# Side-chain swaps in a minibinder against YbeD

The target was the proposed lipoate regulatory protein YbeD from Sandaracinus amylolyticus: MIRAGARYDHLMSNARPTLTYPLEWEYRVIGADEADLRSAIVTVMGSRAHSVAEPRRSREGRWISLHVVLIVHTEQERDDLHRELVAHPAVRLVM

The starting binder had 88 residues: MSEELERFAREAYNNAVEEFFKKIDEEDDPSALIDFVLREVAASIFEEYGLDESEFDKRLNELREFILENSFGIVSSGMIALFFSSIL

Modelled complex:
């Protein structure tokens, strides 16, 4: 549906910007325990090649962030990995 | 999409994450990081590119919707840059 005003088209059109696959994708996986987070990442990634950067810890160490990088081959794969990471008990937040 | 915009957004994103992690121990739910990053990166882009600040809240809401529709709610510097490339 076309709204009043001439400047709306780029957000209301079918020509939305999209990503081209395969591409390098990143997740920041956040939780309370580094070993449990690393185990979660291994489980979710399966046989997929990936890298995990040095952990970042919050100032008092309550929260840990792991930066995971891999090549994803489709949008569905990207979304499936996100969903599986979010669902893992060790994972508090994925971004 | 402009490589300069993508690099700027990536730097702003990483800085926002670092700033939040200085305070995250006070949060029982770290999901506040998501919106903090969106707001900080959007604000940085508004400042750098001279966008009309009276439109900030509207554009921030549009960015939130864009992220939900195009990345399953995953906030990444690439998706933020992609959004802004469509209006810059």
């Amino acid at each position: 549906m076309i709204r009043a005003g001439a400047r709306y088209d780029h957000l209301m059109s079918n020509a939305r910007p999209t990503l081209t696959y395969p591409l390098e994708w990143e997740y920041r996986v956040i939780g309370a325990d580094e070993a449990d987070l690393r185990s979660a990442i291994v489980t979710v990634m399966g046989s997929r090649a990936h890298s995990v950067a040095e952990p970042r810890r919050s100032r008092e160490g309550r929260w840990i962030s792991l930066h995971v990088v891999l090549i994803v081959h489709t949008e569905q794969e990207r979304d499936d990995l996100h969903r599986e990471l979010v669902a893992h008990p060790a994972v508090r937040l994925v971004m | 999409m402009s490589e300069e915009l993508e690099r700027f957004a990536r730097e702003a994103y990483n800085n926002a994450v670092e700033e939040f992690f200085k305070k995250i121990d006070e949060e029982d739910d770290p999901s506040a990081l998501i919106d903090f990053v969106l707001r900080e990166v959007a604000a940085s882009i508004f400042e750098e590119y001279g966008l009309d600040e009276s439109e900030f809240d509207k554009r921030l809401n549009e960015l939130r919707e864009f992220i939900l529709e195009n990345s399953f709610g995953i906030v990444s510097s690439g998706m933020i840059a992609l959004f802004f490339s469509s209006i810059l």

The site spanned the target's strands and neighbouring loops and helices. The binder's first helix lay against target Arg28, Ile30 and the stretch from Arg56 to Ser65, and its second against target Leu93 and Met95. Its remaining helices and the loop between them faced target Pro17, Trp25 and His82.

Every structure and binding effect described here was computed, not measured. Each design was built on the best so far, the incumbent, and compared with it.

## The binder's 74 loop and third helix

Ile74Trp was expected to leave binding as it was. Isoleucine had packed on target His82, and the larger indole also reached target Trp25 and Arg78, but the extra contact brought no evident benefit.

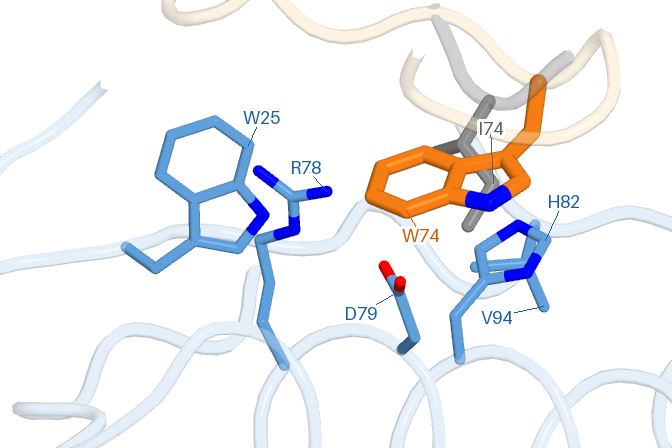
Ile74Trp near target Trp25, Arg78 and His82, with the old binder laid onto the new pose, the old side chain gray, the new one orange and target residues blue. Dashes in these pictures mark polar contacts in a single prediction; some don't hold up in repeat predictions, and the text doesn't count them.

Glu62Gln, in the third helix, gave a design predicted to be on par with the incumbent. Neither side chain touched the target steadily, and the starting binder stayed in place.

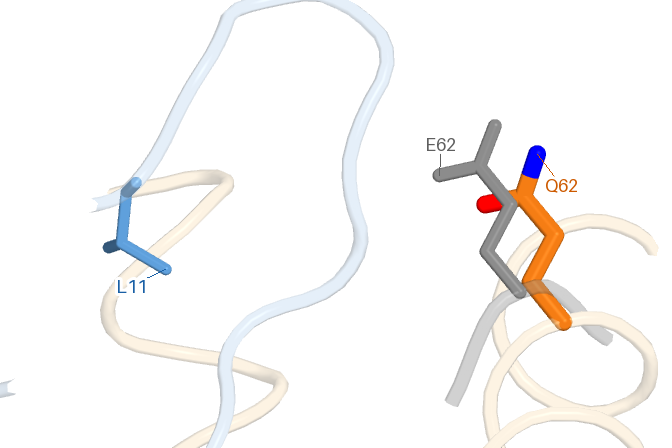
Glu62Gln beside target Leu11.

## The first helix and the 74 loop

Phe21Trp tightened the binder's predicted grip. Phenylalanine had packed on target Ile30, Arg57, Ser58 and Ser65. Tryptophan kept these, added target Arg56, Trp63 and Ile64, and hydrogen-bonded to the backbone of target Arg57. Its broader ring and NH donor apparently suited this partly polar surface, and the swap was carried forward.

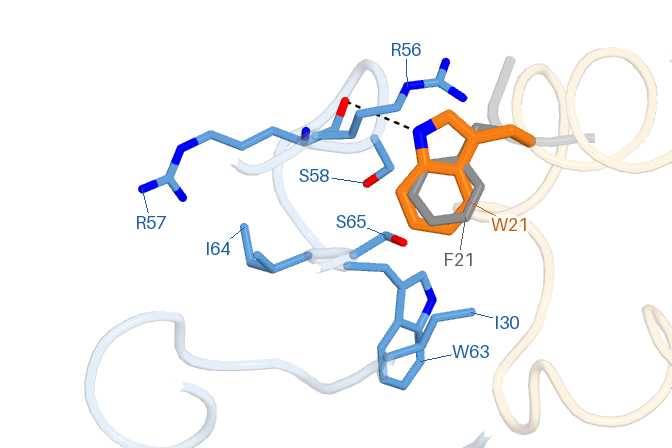
Phe21Trp among target Ile30, Arg57, Ser58, Trp63 and Ser65.

Against the incumbent, the design with Tyr13Phe and Ile74Gln won by a wide margin on predicted affinity. Position 13, in the first helix, packed on target Arg28 and Met95 as before. Gln74 reached beyond target His82 to pack on Tyr27 and Met95, hydrogen-bonding to target Trp25 and the backbones of Glu26 and Met95. The visible change was at 74, though the pairing left the credit unassigned. Both swaps were kept.

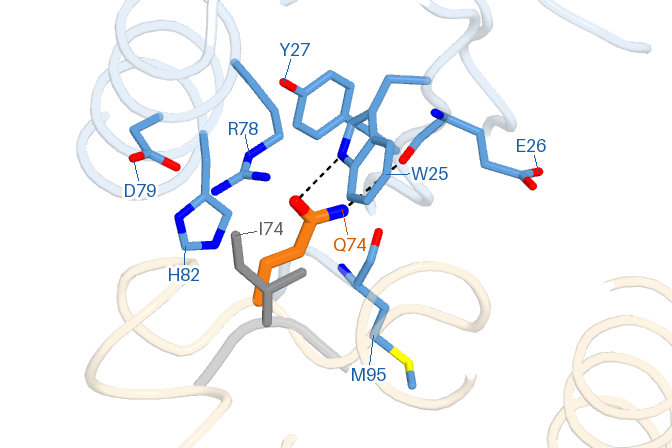
Ile74Gln with target Trp25, Glu26, Tyr27, His82 and Met95.

With Phe13Tyr and Gln74Leu applied, modelled binding was maintained. Tyr13 lost contact with target Met95. Leu74 gave up the hydrogen bonds but packed on target Trp25, Tyr27, His82, Val94 and Met95, while binder Phe20 gained contacts. Nonpolar packing may have compensated, but the incumbent stood.

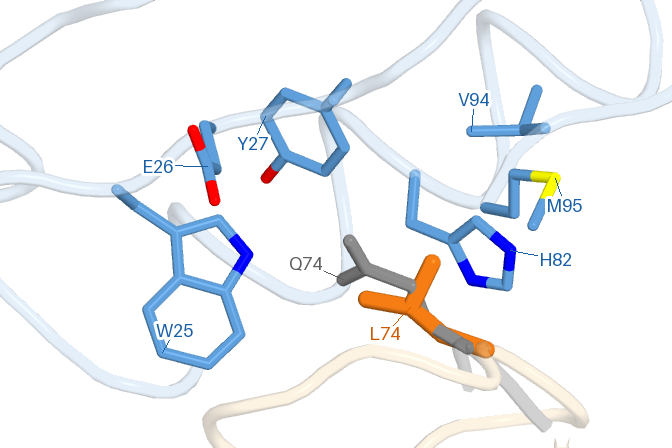
Gln74Leu with target Trp25, Tyr27, His82, Val94 and Met95.

## The second and third helices

The design carrying Glu62Lys and Phe66Ile was predicted to bind worse. Glu62, which in the incumbent packed on target Tyr8, gave way to a lysine resting on target Met12. Position 66 traded a glancing contact with target Pro17 for one with Leu11. These small shifts did not explain the loss.

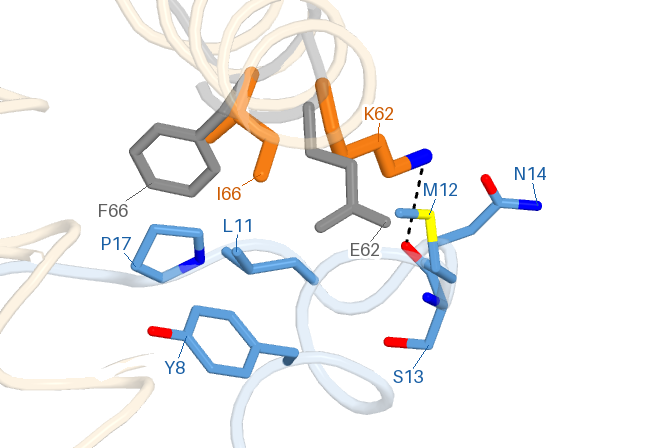
Glu62Lys and Phe66Ile near target Tyr8, Leu11, Met12 and Pro17.

Ser31Lys, in the second helix, was expected to make little difference. Serine had only grazed target Leu93. Lysine packed on it and hydrogen-bonded to the backbone of target Arg92, but also brought a positive charge near that arginine, perhaps cancelling the gain.

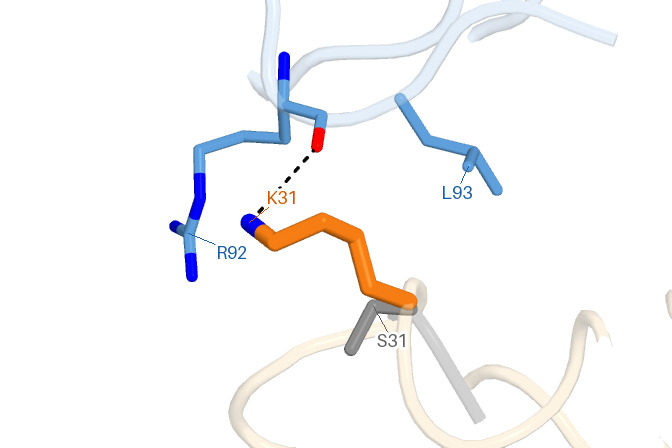
Ser31Lys beside target Arg92 and Leu93.

## Around target Arg56 and Pro17

Glu18Asn with Asp25Glu, both in the first helix, left the binder level with the incumbent in computed affinity. The salt bridge from 18 to target Arg56 became a hydrogen bond. Asp25 had hydrogen-bonded to target Ser58 and the backbones of Arg59, Glu60 and Arg62. The longer glutamate exchanged this network for a salt bridge to target Arg59 and escaped the like charge of target Glu60, plausibly an even trade.

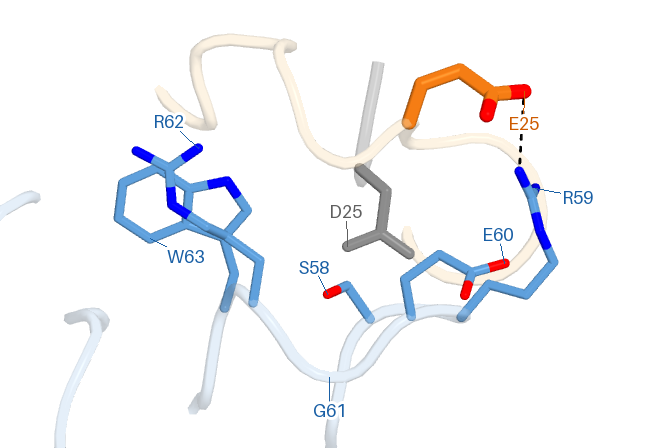
Asp25Glu against the target loop from Ser58 to Trp63.

The fourth helix was altered by Ser86Met, and the modelled grip stayed as it was. Both residues packed on target Pro17, so the longer side chain found no new partner.

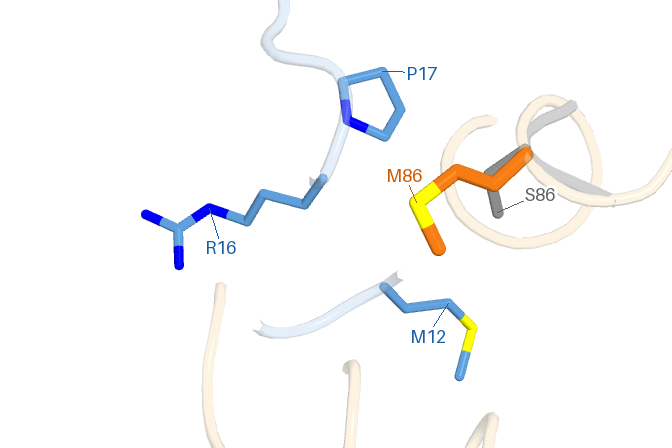
Ser86Met near target Met12, Arg16 and Pro17.

The design with Trp21Asp and Phe66Arg lost heavily to the incumbent on predicted affinity. Asp21 formed a salt bridge with target Arg56 but abandoned the tryptophan's broad packing and backbone hydrogen bond. Arg66 made no steady contact, and binder Phe13 came off target Arg28 and Met95. Losing the ring seemed the likelier cause, though it was not isolated.

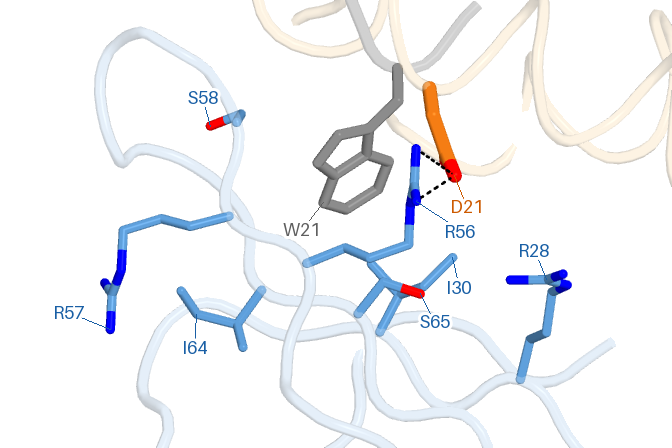
Trp21Asp with target Ile30, Arg56, Arg57, Ser58 and Ser65.

With Glu69Met applied to the third helix, predicted binding was unchanged. Glu69 had paired with target Arg16 in the starting binder but had no steady partner in the incumbent, and methionine found none either.

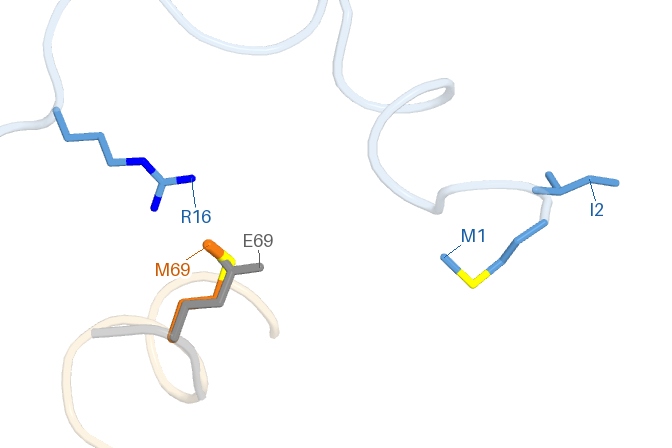
Glu69Met near target Met1, Ile2 and Arg16.

The design combining Val17Ile and Glu62Asp was computed to bind about equally well. In the first helix, Ile17 settled onto target Arg28, which valine had only brushed, while binder Phe13 lost that contact. The shorter Asp62 no longer reached target Tyr8. The incumbent was retained.

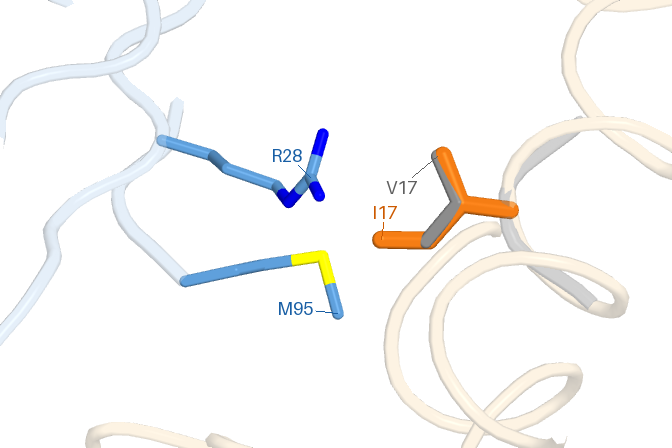
Val17Ile beside target Arg28 and Met95.

## Around target Trp25 and His82

Trp21Phe with Gln74Ile was expected to weaken binding greatly. Phe21 kept broad packing but could not hydrogen-bond to the backbone of target Arg57. Ile74 touched only target His82, and the pose shifted. Both positions had reverted to their starting residues, and their shares of the loss could not be separated.

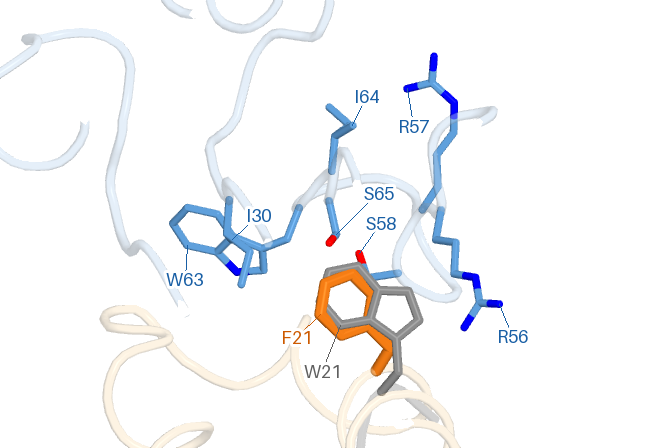
Trp21Phe among target Ile30, Arg56, Arg57, Trp63 and Ser65.

Glu69Met with Gln74Tyr gave a binder predicted to be much looser than the incumbent. Met69 again made no steady contact, while Tyr74 kept only target His82 and lost the glutamine's hydrogen bonds. Since Glu69Met alone had been neutral, the tyrosine appeared responsible, perhaps fitting poorly between target Trp25 and Met95.

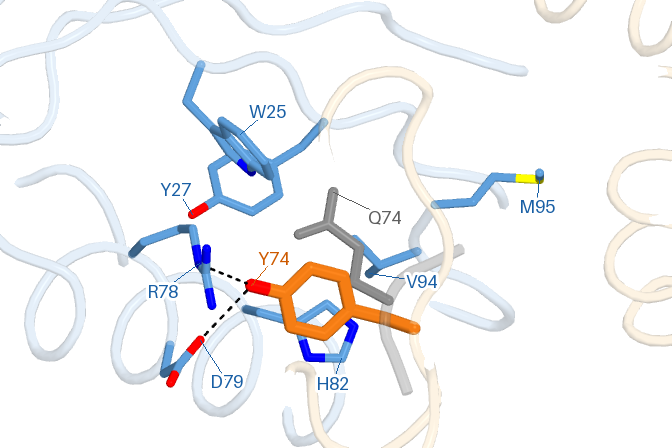
Gln74Tyr with target Trp25, Tyr27, His82 and Met95.

Glu62Gln and Gln74His together tightened the predicted grip. Gln62 let go of target Tyr8. His74 retained hydrogen bonds to target Trp25 and the Met95 backbone, lost the one to Glu26, and extended its packing to target Trp25 and Val94. A compact polar ring seemed the likelier source of the gain, as Glu62Gln had been neutral, albeit in the starting binder. This design became the incumbent.

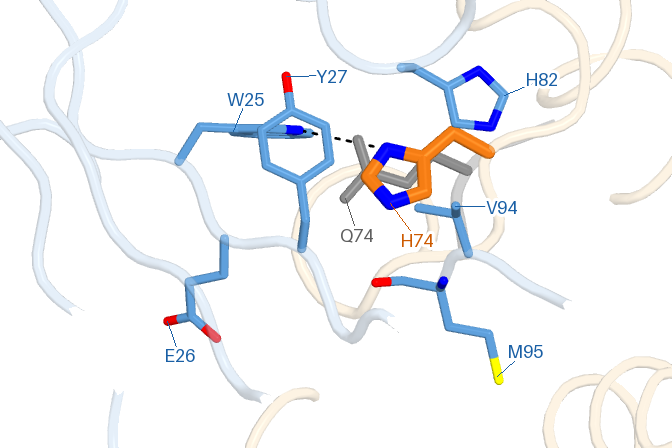
Gln74His with target Trp25, Tyr27, His82, Val94 and Met95.

His74Leu lost to the incumbent on predicted affinity. Leucine still packed on target Trp25, Tyr27, His82 and Met95, and exchanged Val94 for Arg78, but made no hydrogen bonds. Histidine's advantage presumably lay in supplying packing and polar bonds together.

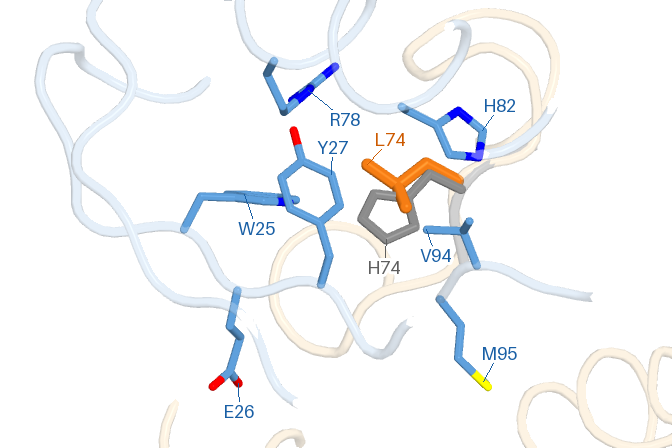
His74Leu with target Trp25, Tyr27, Arg78, His82 and Met95.

## The fourth helix and the binder's loops

With Leu82His applied to the binder's fourth helix, modelled binding was sharply reduced. Leucine had packed on target Pro17, Thr18 and Leu19. Histidine kept the latter two but hydrogen-bonded to the proline's backbone instead of packing on it, and binder Pro30 and Val37 lost contacts elsewhere. This patch seemed to prefer a nonpolar partner.

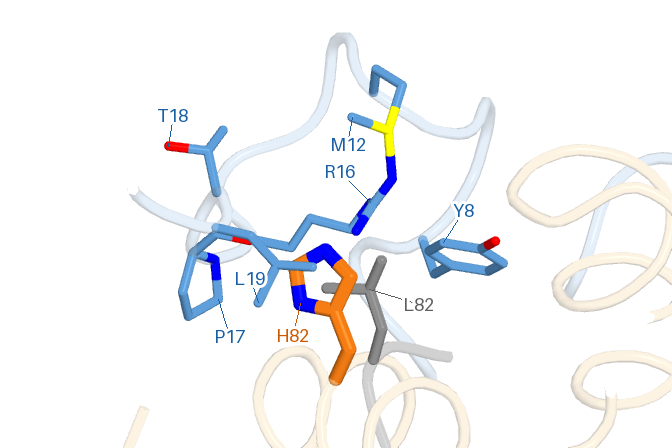
Binder Leu82His against target Pro17, Thr18 and Leu19.

The design with Glu6Tyr and His74Phe was predicted to bind far worse. Position 6, in the first helix, had no steady contact either way. Phe74 left target Trp25, Tyr27 and Met95, losing the hydrogen bonds, and lay along target His82, Arg83 and Val86. That displacement was the likelier cause, although the swaps were not tried separately.

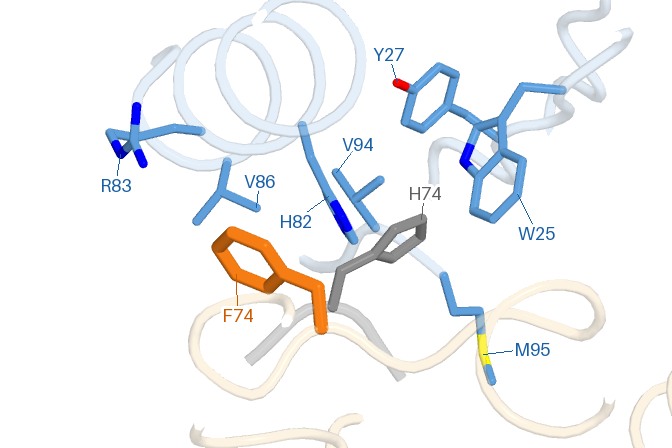
His74Phe with target Trp25, His82, Arg83, Val86 and Met95.

Asp28Pro, in the loop after the first helix, was expected to leave binding about the same. It removed a salt bridge to target Arg62 and a backbone hydrogen bond to target Arg92. New packing by binder Val17 and Phe20 may have offset this. The swap was not kept.

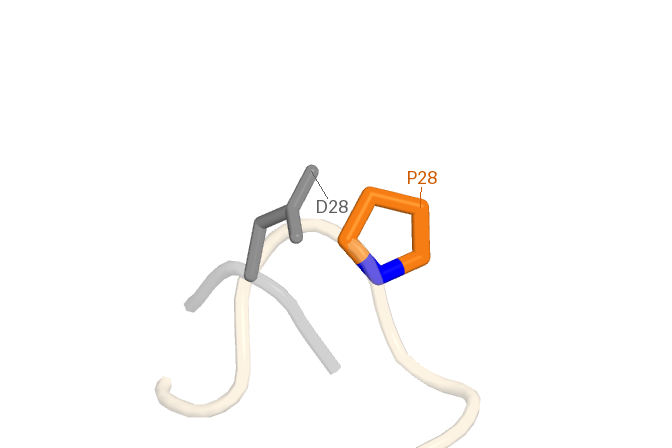
Asp28Pro, with the old binder laid onto the new pose and no target residue close enough to draw.

## What the target wants

The best design carried Tyr13Phe, Phe21Trp, Glu62Gln and Ile74His, and was predicted to bind far better than the start, with a confidently modelled interface: MSEELERFAREAFNNAVEEFWKKIDEEDDPSALIDFVLREVAASIFEEYGLDESEFDKRLNQLREFILENSFGHVSSGMIALFFSSIL

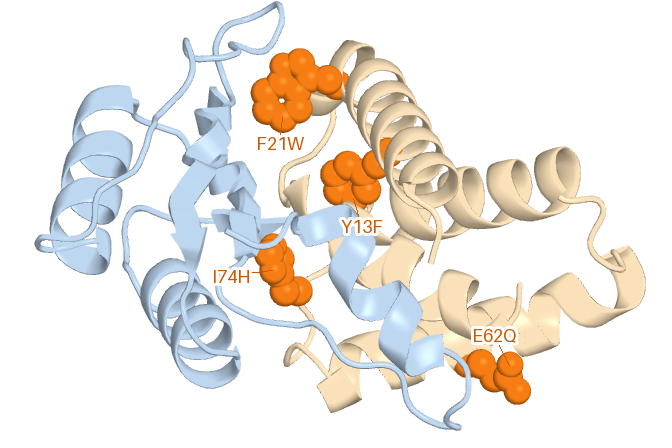
The final complex, with the target pale blue, the binder pale orange and side chains that differ from the start as orange spheres.

The predictions favored three binder anchors. At 21 they preferred tryptophan, spreading over target Ile30 and Arg57 to Ser65 while hydrogen-bonding to the backbone. At 74 they preferred a side chain that reached target Tyr27 and Met95, ideally histidine, which also bonded to target Trp25. Glutamine and leucine were workable there, whereas isoleucine, tryptophan, tyrosine and phenylalanine missed those two residues. At 82 they preferred nonpolar leucine against target Pro17 to Leu19.

Binder Phe13, Pro30, Leu33, Ile34 and Val37 supplied nonpolar cover for target Leu93 and Met95, though only position 13 was varied. Swaps at binder 17, 18, 25, 28, 31, 69 and 86 were tolerated without predicted gain. The predictions argued against a small acid at 21, a bulky aromatic at 74 and histidine at 82, and suggested that a new salt bridge or hydrogen bond would not repay the loss of an anchor's packing.